The target was a cytochrome b5 heme-binding domain-containing protein.

Target sequence: MATELTAAQLRAYDGTDPSKPIYVSIRGKVYDVTSGRSFYGPGGAYAIFAGREASRALGKMSKDEADVSGDLSGLTEKELGVLADWETKFQAKYPIVARLTDA

Starting minibinder sequence: GEEEGVSEEDRELMEEFFKEFPGLDFAALLKRYSREELERKVYEELKKMSPKGRYAVRRRYMDELNFDMVILLNKIIKRIEAEEAAAQ

Here is the predicted structure of the unmutated complex.
């Protein structure tokens, strides 16, 4: 049984509260990336993804704020393949702990 | 995973690339090189490779979850592609 979160609830897991885990959502699957706190916590290289849906950014290979979203419109087949590759690598390293309800 | 269609020449260039730019420590690379020096060195090495070789290099860093290196590689690959298209 997967726990469900809204996008608003997901934002609570952005690493700013040290008593909470850090989550990143990819295609609506919420990964616990707390073991990667050096990257995803405040000041980390990938902190922009913490507490957020990162699918567009991963497919576009982008750290632009505007690309941190679940909007896949306009992505090419190549970019969707890149997203699928990232998804596979996240699944190998981080546990899935929830799903977003906006699917 | 091996890259299908990667030549022996590309494979040798890729091996040298991975020795020069280890994938586990992007922050250490930025202490050794300015951002501009790193971009120039990566550009020069990727330019020697075929398109398949360049994407094989990017794949290796993706396997390491090295998002910063993958972004850099993607930027440089796109630059090379634009230059090669303009030279036709």
């Amino acid at each position: 049984m997967a726990t469900e979160l809204t996008a608003a609830q997901l934002r609570a897991y952005d690493g700013t509260d040290p008593s909470k885990p850090i989550y990143v959502s990819i295609r609506g699957k919420v990964y616990d990336v707390t073991s990667g706190r050096s990257f995803y916590g405040p000041g980390g290289a990938y902190a922009i993804f913490a507490g957020r849906e990162a699918s567009r950014a991963l497919g576009k290979m982008s750290k632009d704020e505007a690309d941190v979203s679940g909007d896949l419109s306009g992505l090419t087949e190549k970019e969707l393949g890149v997203l699928a590759d990232w998804e596979t690598k996240f699944q190998a390293k981080y546990p899935i702990v929830a799903r977003l309800t906006d699917a | 995973g091996e890259e299908e269609g990667v030549s022996e020449e590309d494979r040798e260039l890729m091996e040298e690339f991975f020795k020069e730019f280890p994938g586990l420590d992007f922050a250490a690379l930025l202490k050794r090189y300015s951002r501009e020096e790193l971009e120039r060195k990566v550009y020069e090495e990727l330019k020697k490779m075929s398109p398949k070789g360049r994407y094989a290099v990017r794949r290796r860093y993706m396997d390491e979850l090295n998002f910063d290196m993958v972004i850099l590689l993607n930027k440089i690959i796109k630059r090379i592609e634009a230059e090669e298209a303009a030279a036709q």

All structures and binding outcomes described here were computed, not measured.

## Trial 1: Met62 and Asn74

With tyrosine in place of Met62 in helix 4 and tryptophan in place of Asn74 in helix 5, the binder was predicted to bind much worse than its parent, the starting design. Met62 had rested against target Asp85 and Trp86, and Asn74 against target Met61. The variant could not be placed reliably on the target. Either bulky ring may have crowded the interface.

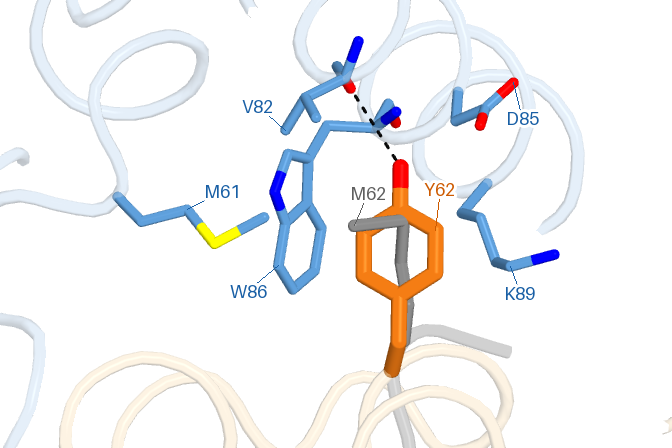
Tyrosine (orange) in place of binder Met62 (gray), with target residues including Met61, Asp85 and Trp86 in blue. These views use one predicted model apiece and draw its polar contacts as dashes; the text counts only contacts that most of the models share.

## Trial 2: Arg59 and Met62

Lysine in place of Arg59 and histidine in place of Met62, both in helix 4, gave a design predicted to bind worse. Arg59 had formed a salt bridge with target Asp85, whereas the lysine sat near the similarly positive target Lys89. Histidine kept methionine's contacts and also reached Lys89. Elsewhere, binder Asn66 gained a hydrogen bond to target Tyr46, and binder Arg58 left target Met61. Poorer charge pairing and a more polar residue at 62 were both plausible costs.

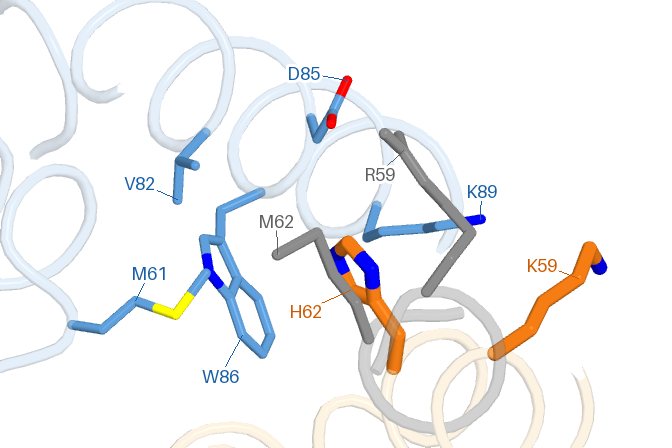
Lysine in place of Arg59 and histidine in place of Met62, with target Asp85, Trp86 and Lys89.

## Trial 3: Phe67 and Asp68

Helix 5 received serine in place of Phe67 and tryptophan in place of Asp68, and was part of a design predicted to bind much worse. Phe67 had nestled among target Tyr46, Phe49, Leu58 and Trp86, while Asp68 had paired with target Lys63. No dependable binding arrangement emerged, perhaps because a hydrophobic anchor and a salt bridge were removed together.

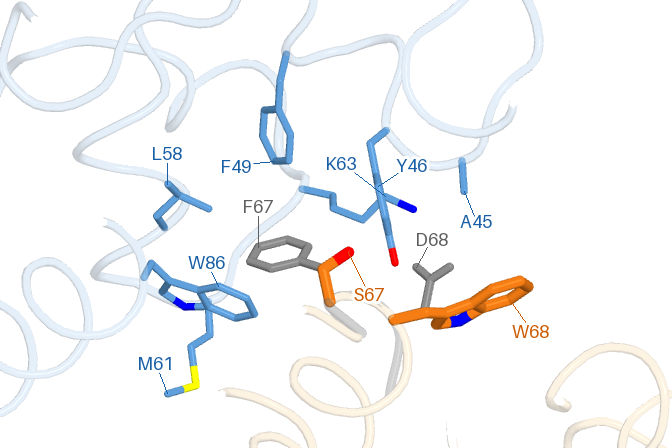
Serine in place of Phe67 and tryptophan in place of Asp68, overlaid on the parent's pose, with target Tyr46, Lys63 and Trp86.

## Trial 4: Phe67

With isoleucine in place of Phe67 as its only mutation, the binder was predicted to bind much better and became the parent. Isoleucine kept the backbone hydrogen bond to target Tyr46 and the packing against Tyr46 and Trp86, but no longer reached target Phe49 or Leu58. Binder Arg59 also came close to the like-charged target Lys89. These contacts did not explain the gain, though a compact, branched hydrophobe may have fitted more easily than the ring.

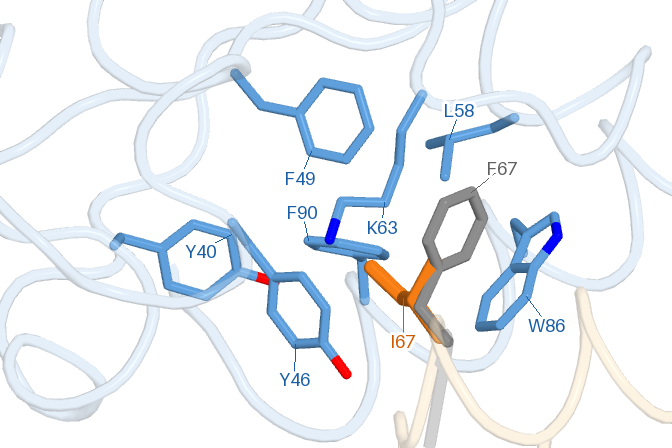
Isoleucine in place of Phe67, with target Tyr46, Phe49, Leu58 and Trp86.

## Trial 5: Leu65 and Asn66

The loop between helices 4 and 5 took methionine in place of Leu65 and glutamine in place of Asn66, and the variant was predicted to bind much worse. Leu65 had contacted target Trp86, Lys89, Phe90, Lys93 and Tyr94, a patch of aromatic rings and long lysine side chains. Methionine lost Lys93 and Tyr94, while residue 66 only grazed target Tyr46 in either form. The contacts alone did not account for so large a drop.

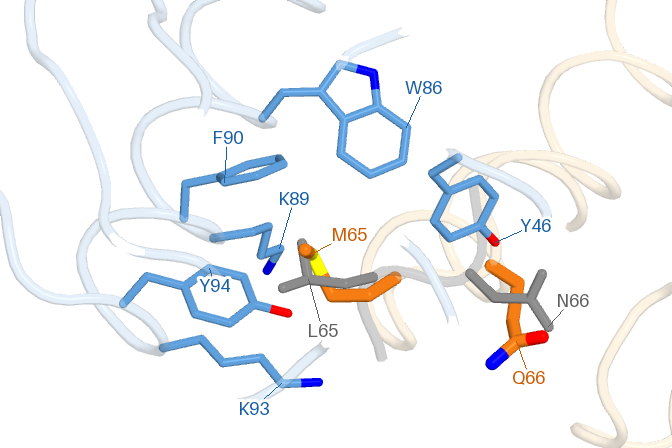
Methionine in place of Leu65 and glutamine in place of Asn66, with target Tyr46, Trp86 and Phe90.

## Trial 6: Ile67 and Asn74

A variant with glutamate in place of Ile67 and valine in place of Asn74, both in helix 5, was predicted to bind much worse. Its position on the target was uncertain. Burying a charge where isoleucine had met target Tyr46 and Trp86 was probably costly, although the mutation beside target Met61 could also have contributed.

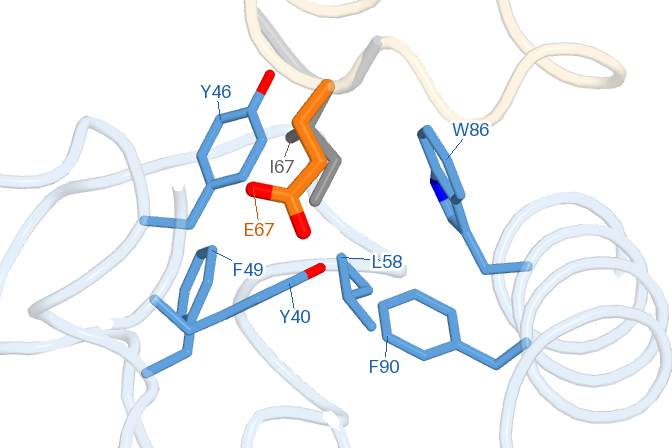
Glutamate in place of Ile67, overlaid on the parent's pose, with target Tyr46, Phe49 and Trp86.

## Trial 7: Leu65

On its own, methionine in place of Leu65 left predicted binding about the same, and the parent was kept. Methionine again touched target Trp86, Lys89 and Phe90 without reaching Lys93 or Tyr94, so a similarly sized hydrophobe seemed adequate. This pointed to Gln66, alone or combined with Met65, as the liability in trial 5.

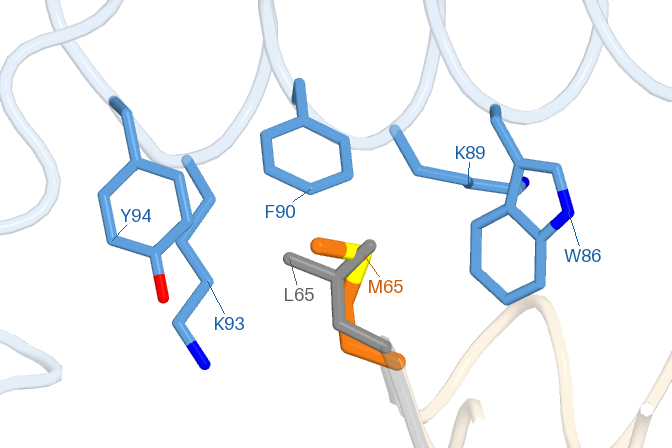
Methionine in place of Leu65, with target Trp86, Lys89, Phe90, Lys93 and Tyr94.

## Trial 8: Leu65 and Asp68

The binder was given methionine in place of Leu65 and isoleucine in place of Asp68, and was predicted to bind worse. Ile68 retained the backbone hydrogen bond to target Tyr46 but stopped packing against it, and could touch target Lys63 without pairing with its charge. Met65 lay against target Lys89, Phe90 and Lys93, while binder Ile67 picked up target Leu58 and Phe90. Since methionine alone had been neutral, the lost salt bridge was a likely cause.

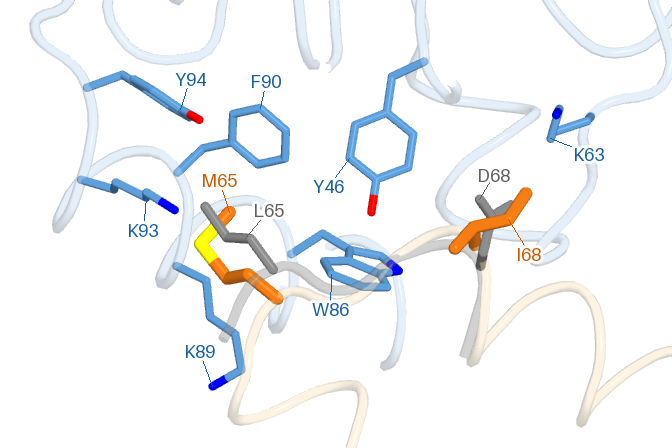
Methionine in place of Leu65 and isoleucine in place of Asp68, with target Tyr46, Lys63 and Phe90.

## Trial 9: Val70

Isoleucine in place of Val70, in helix 5, produced a binder predicted to bind much worse. Valine had sat against target Met61 and Trp86, and the variant yielded no trustworthy model of the complex. Isoleucine is only one carbon larger, which suggested that this site had very little spare room.

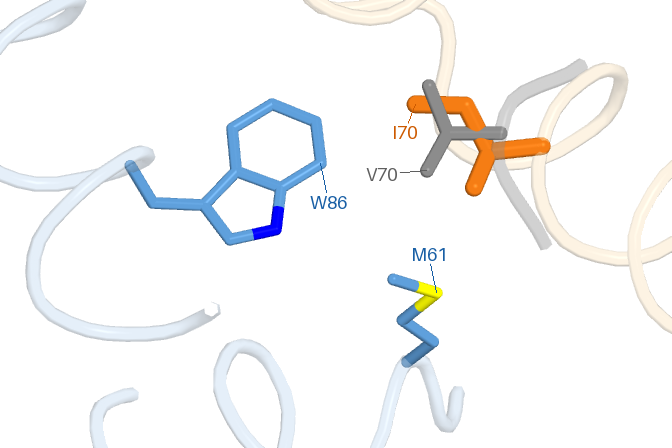
Isoleucine in place of Val70, with target Met61 and Trp86.

## Trial 10: Met62

Carrying just tyrosine in place of Met62, the design was predicted to bind much worse than the parent. As in trial 1, it had no well-defined placement, but here tyrosine alone was enough. Flexible methionine could presumably mould itself to target Asp85 and Trp86 in a way that a rigid ring could not.

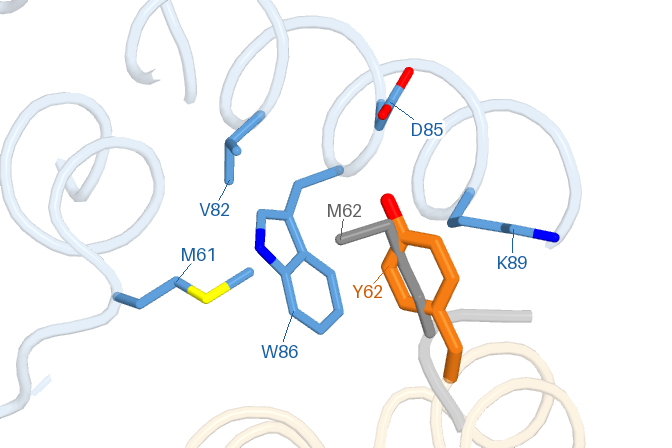
Tyrosine in place of Met62, with target Val82, Asp85 and Trp86.

## Trial 11: Leu24 and Leu65

Two loop mutations, valine in place of Leu24 and aspartate in place of Leu65, made predicted binding much worse. Leu24 had made no consistent contact with the target, and the variant's own contacts could not be established. Aspartate was the likelier culprit, since it put a short, charged group where leucine had covered target Trp86, Phe90 and Tyr94.

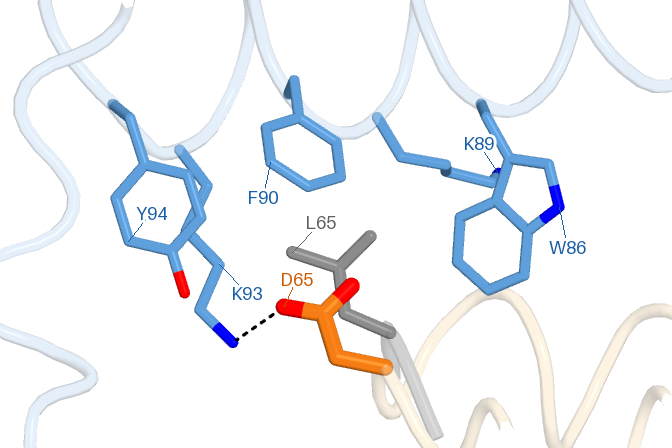
Aspartate in place of Leu65, with target Trp86, Phe90 and Tyr94.

## Trial 12: Arg59 and Met62

With tyrosine in place of Arg59 and phenylalanine in place of Met62, the binder was predicted to bind much worse. Tyr59 turned a like-charge approach to target Lys89 into a hydrogen bond. Phe62 kept target Trp86 but exchanged Asp85 for Met61, and binder Arg58 lost its contact with that methionine. The mutations were not separated, but the result fitted the poor showing of other designs with rings at 62.

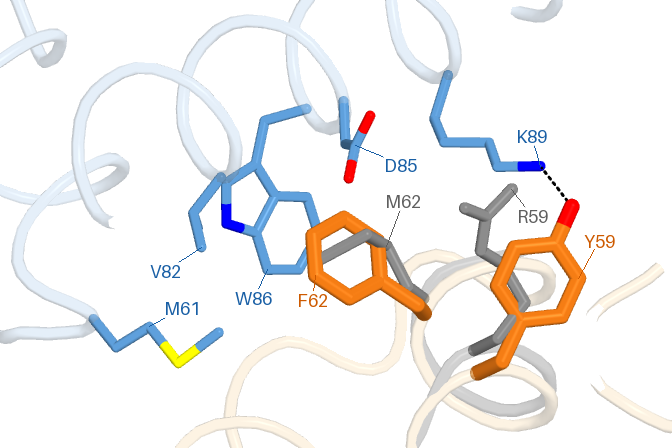
Tyrosine in place of Arg59 and phenylalanine in place of Met62, with target Met61, Trp86 and Lys89.

## Trial 13: Asp63

Glutamate in place of Asp63, in helix 4, made no clear difference to predicted binding and was not kept. Aspartate had formed a salt bridge with target Lys89, whereas the longer glutamate simply leaned against that lysine. This bridge apparently contributed little.

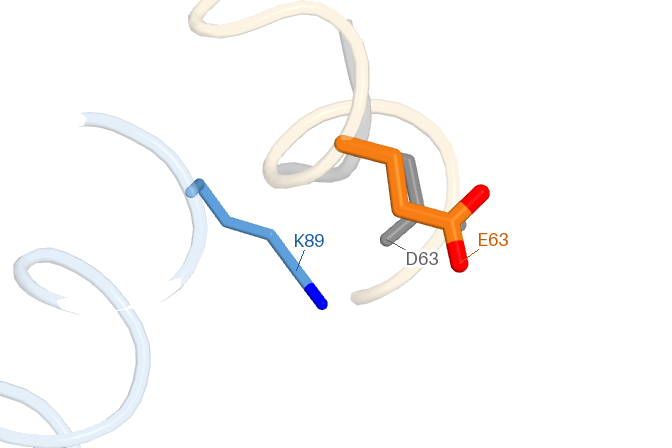
Glutamate in place of Asp63, with target Lys89.

## Trial 14: Ala85

A binder with glutamate in place of Ala85, near the end of helix 5, was predicted to bind about as well as the parent, which stayed unchanged. Neither side chain engaged the target consistently, so the added charge probably had little to act on.

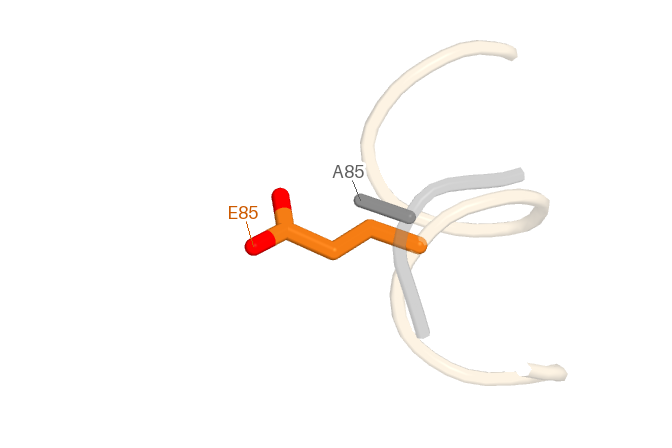
Glutamate in place of binder Ala85, with no target residue close enough to draw.

## Trial 15: Leu65 and Ile67

Tyrosine in place of both Leu65 and Ile67 gave a variant predicted to bind much worse. Tyr65 hydrogen-bonded to the backbone of target Lys89 and stayed against Lys89 and Lys93, but lost the aromatic residues Trp86, Phe90 and Tyr94. Tyr67 kept isoleucine's contacts, spread onto target Phe49, Leu58, Met61, Ser62 and Lys63, and hydrogen-bonded to the target backbone at Ala57 and Ser62. The lost packing at 65, or strain from fitting two rings, may have outweighed these additions.

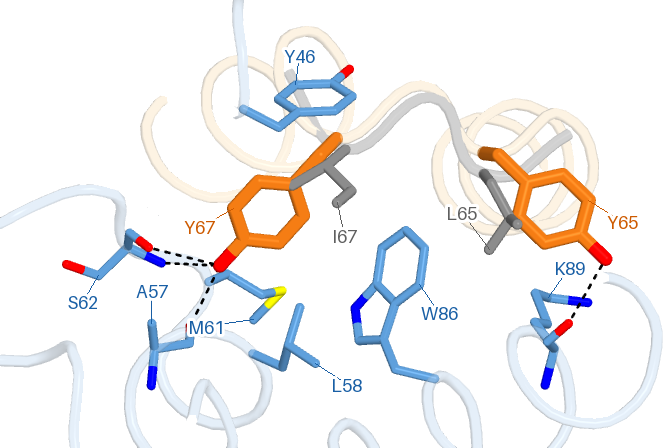
Tyrosine in place of Leu65 and Ile67, with target Tyr46, Ala57, Ser62, Trp86 and Lys89.

## Trial 16: Leu65 and Val70

Predicted binding was worse with glycine in place of Leu65...

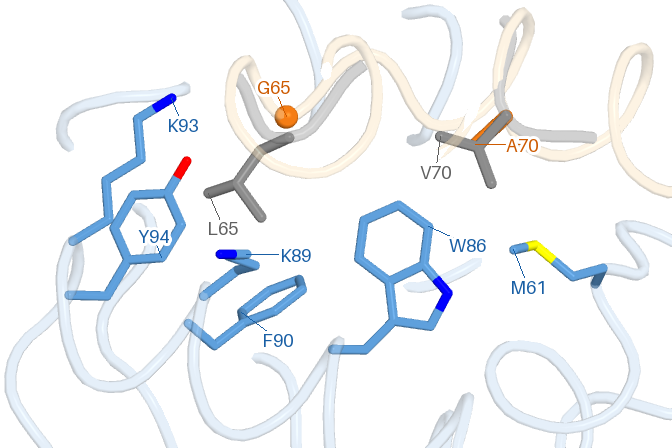
Glycine in place of Leu65 and alanine in place of Val70, with target Met61, Trp86 and Phe90.

## Trial 17: Asp63 and Glu64

With serine in place of Asp63 and leucine in place of Glu64, at the end of helix 4, the design was predicted to bind better and became the parent. Serine rested against target Lys89 without the former salt bridge, and residue 64 made no lasting target contact before or after. Binder Arg59 no longer approached the positive charge of Lys89. That relief, or a change in the helix end next to Leu65, may have helped, but neither mutation could be credited alone.

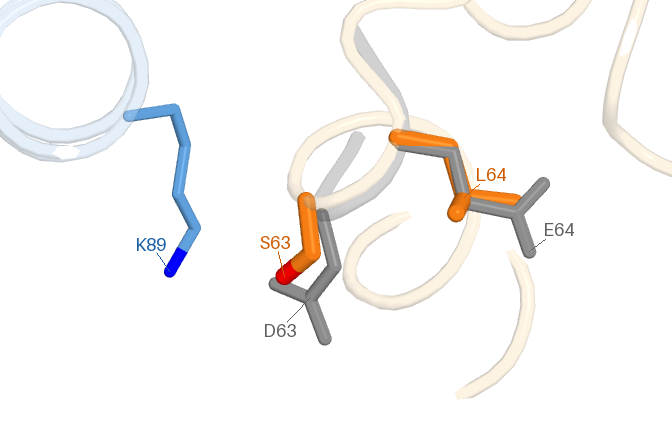
Serine in place of Asp63 and leucine in place of Glu64, with target Lys89.

## Trial 18: Phe18 and Leu65

Methionine in place of both Phe18, in helix 1, and Leu65 left predicted binding essentially unchanged, and neither was carried forward. Residue 18 had no regular contact with the target. Met65 held target Lys89, Phe90 and Lys93 but gave up Trp86 and Tyr94, while binder Glu2 gained a salt bridge to Lys89. Methionine again looked tolerable without offering an advantage.

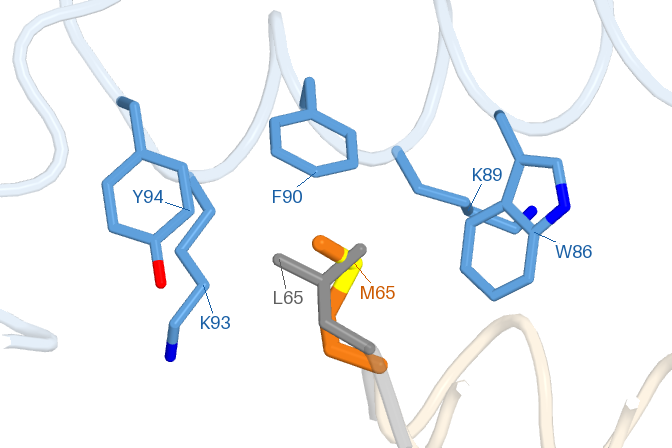
Methionine in place of Leu65, with target Trp86, Lys89, Phe90 and Lys93.

## Trial 19: Leu13

Given arginine in place of Leu13, in helix 1, the binder was predicted to bind about the same, so the parent was retained. Neither residue made a persistent target contact, consistent with a position outside the interface.

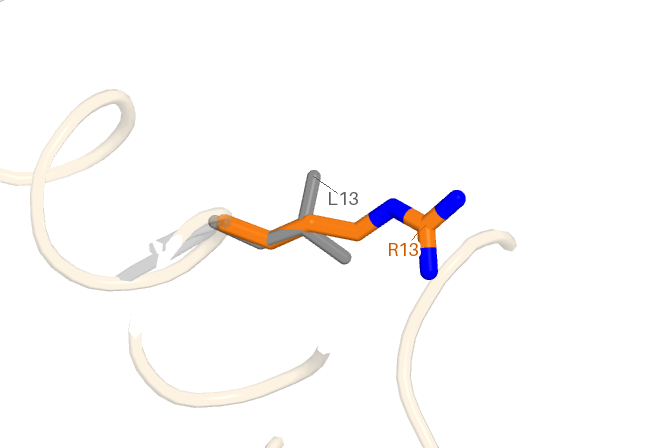
Arginine in place of Leu13, with no target residue near enough to show.

## The final design

The best design came from trial 17 and was predicted to bind much better than the start, with a confidently modelled interface. It carried serine in place of Asp63, leucine in place of Glu64 and isoleucine in place of Phe67.

Final sequence: GEEEGVSEEDRELMEEFFKEFPGLDFAALLKRYSREELERKVYEELKKMSPKGRYAVRRRYMSLLNIDMVILLNKIIKRIEAEEAAAQ

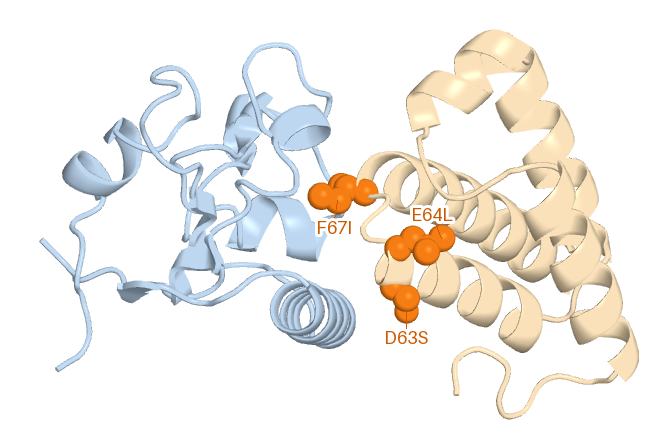
The final complex, with the target pale blue, the binder pale orange and the side chains that differ from the start as orange spheres.

## What the predictions favored

The predictions favored non-aromatic hydrophobes gathered around target Trp86: flexible methionine at binder position 62, leucine or methionine at 65, isoleucine at 67 and valine at 70. Beside them, binder Asp68 appeared worth keeping for its salt bridge to target Lys63, whereas binder position 63 did not need an acid. Binder Arg58, Ile71 and Asn74 covered target Met61, but none was mutated alone, so their preferences remained open.

The predictions disfavored designs with rings at 62, tyrosines at 65 and 67 together, acids at either of those positions, glycine at 65, glutamine at 66 or extra bulk at 70. Several of these warnings rested on paired mutations. The firmest came from single ones: avoid tyrosine at 62 and isoleucine at 70, and prefer isoleucine to phenylalanine at 67.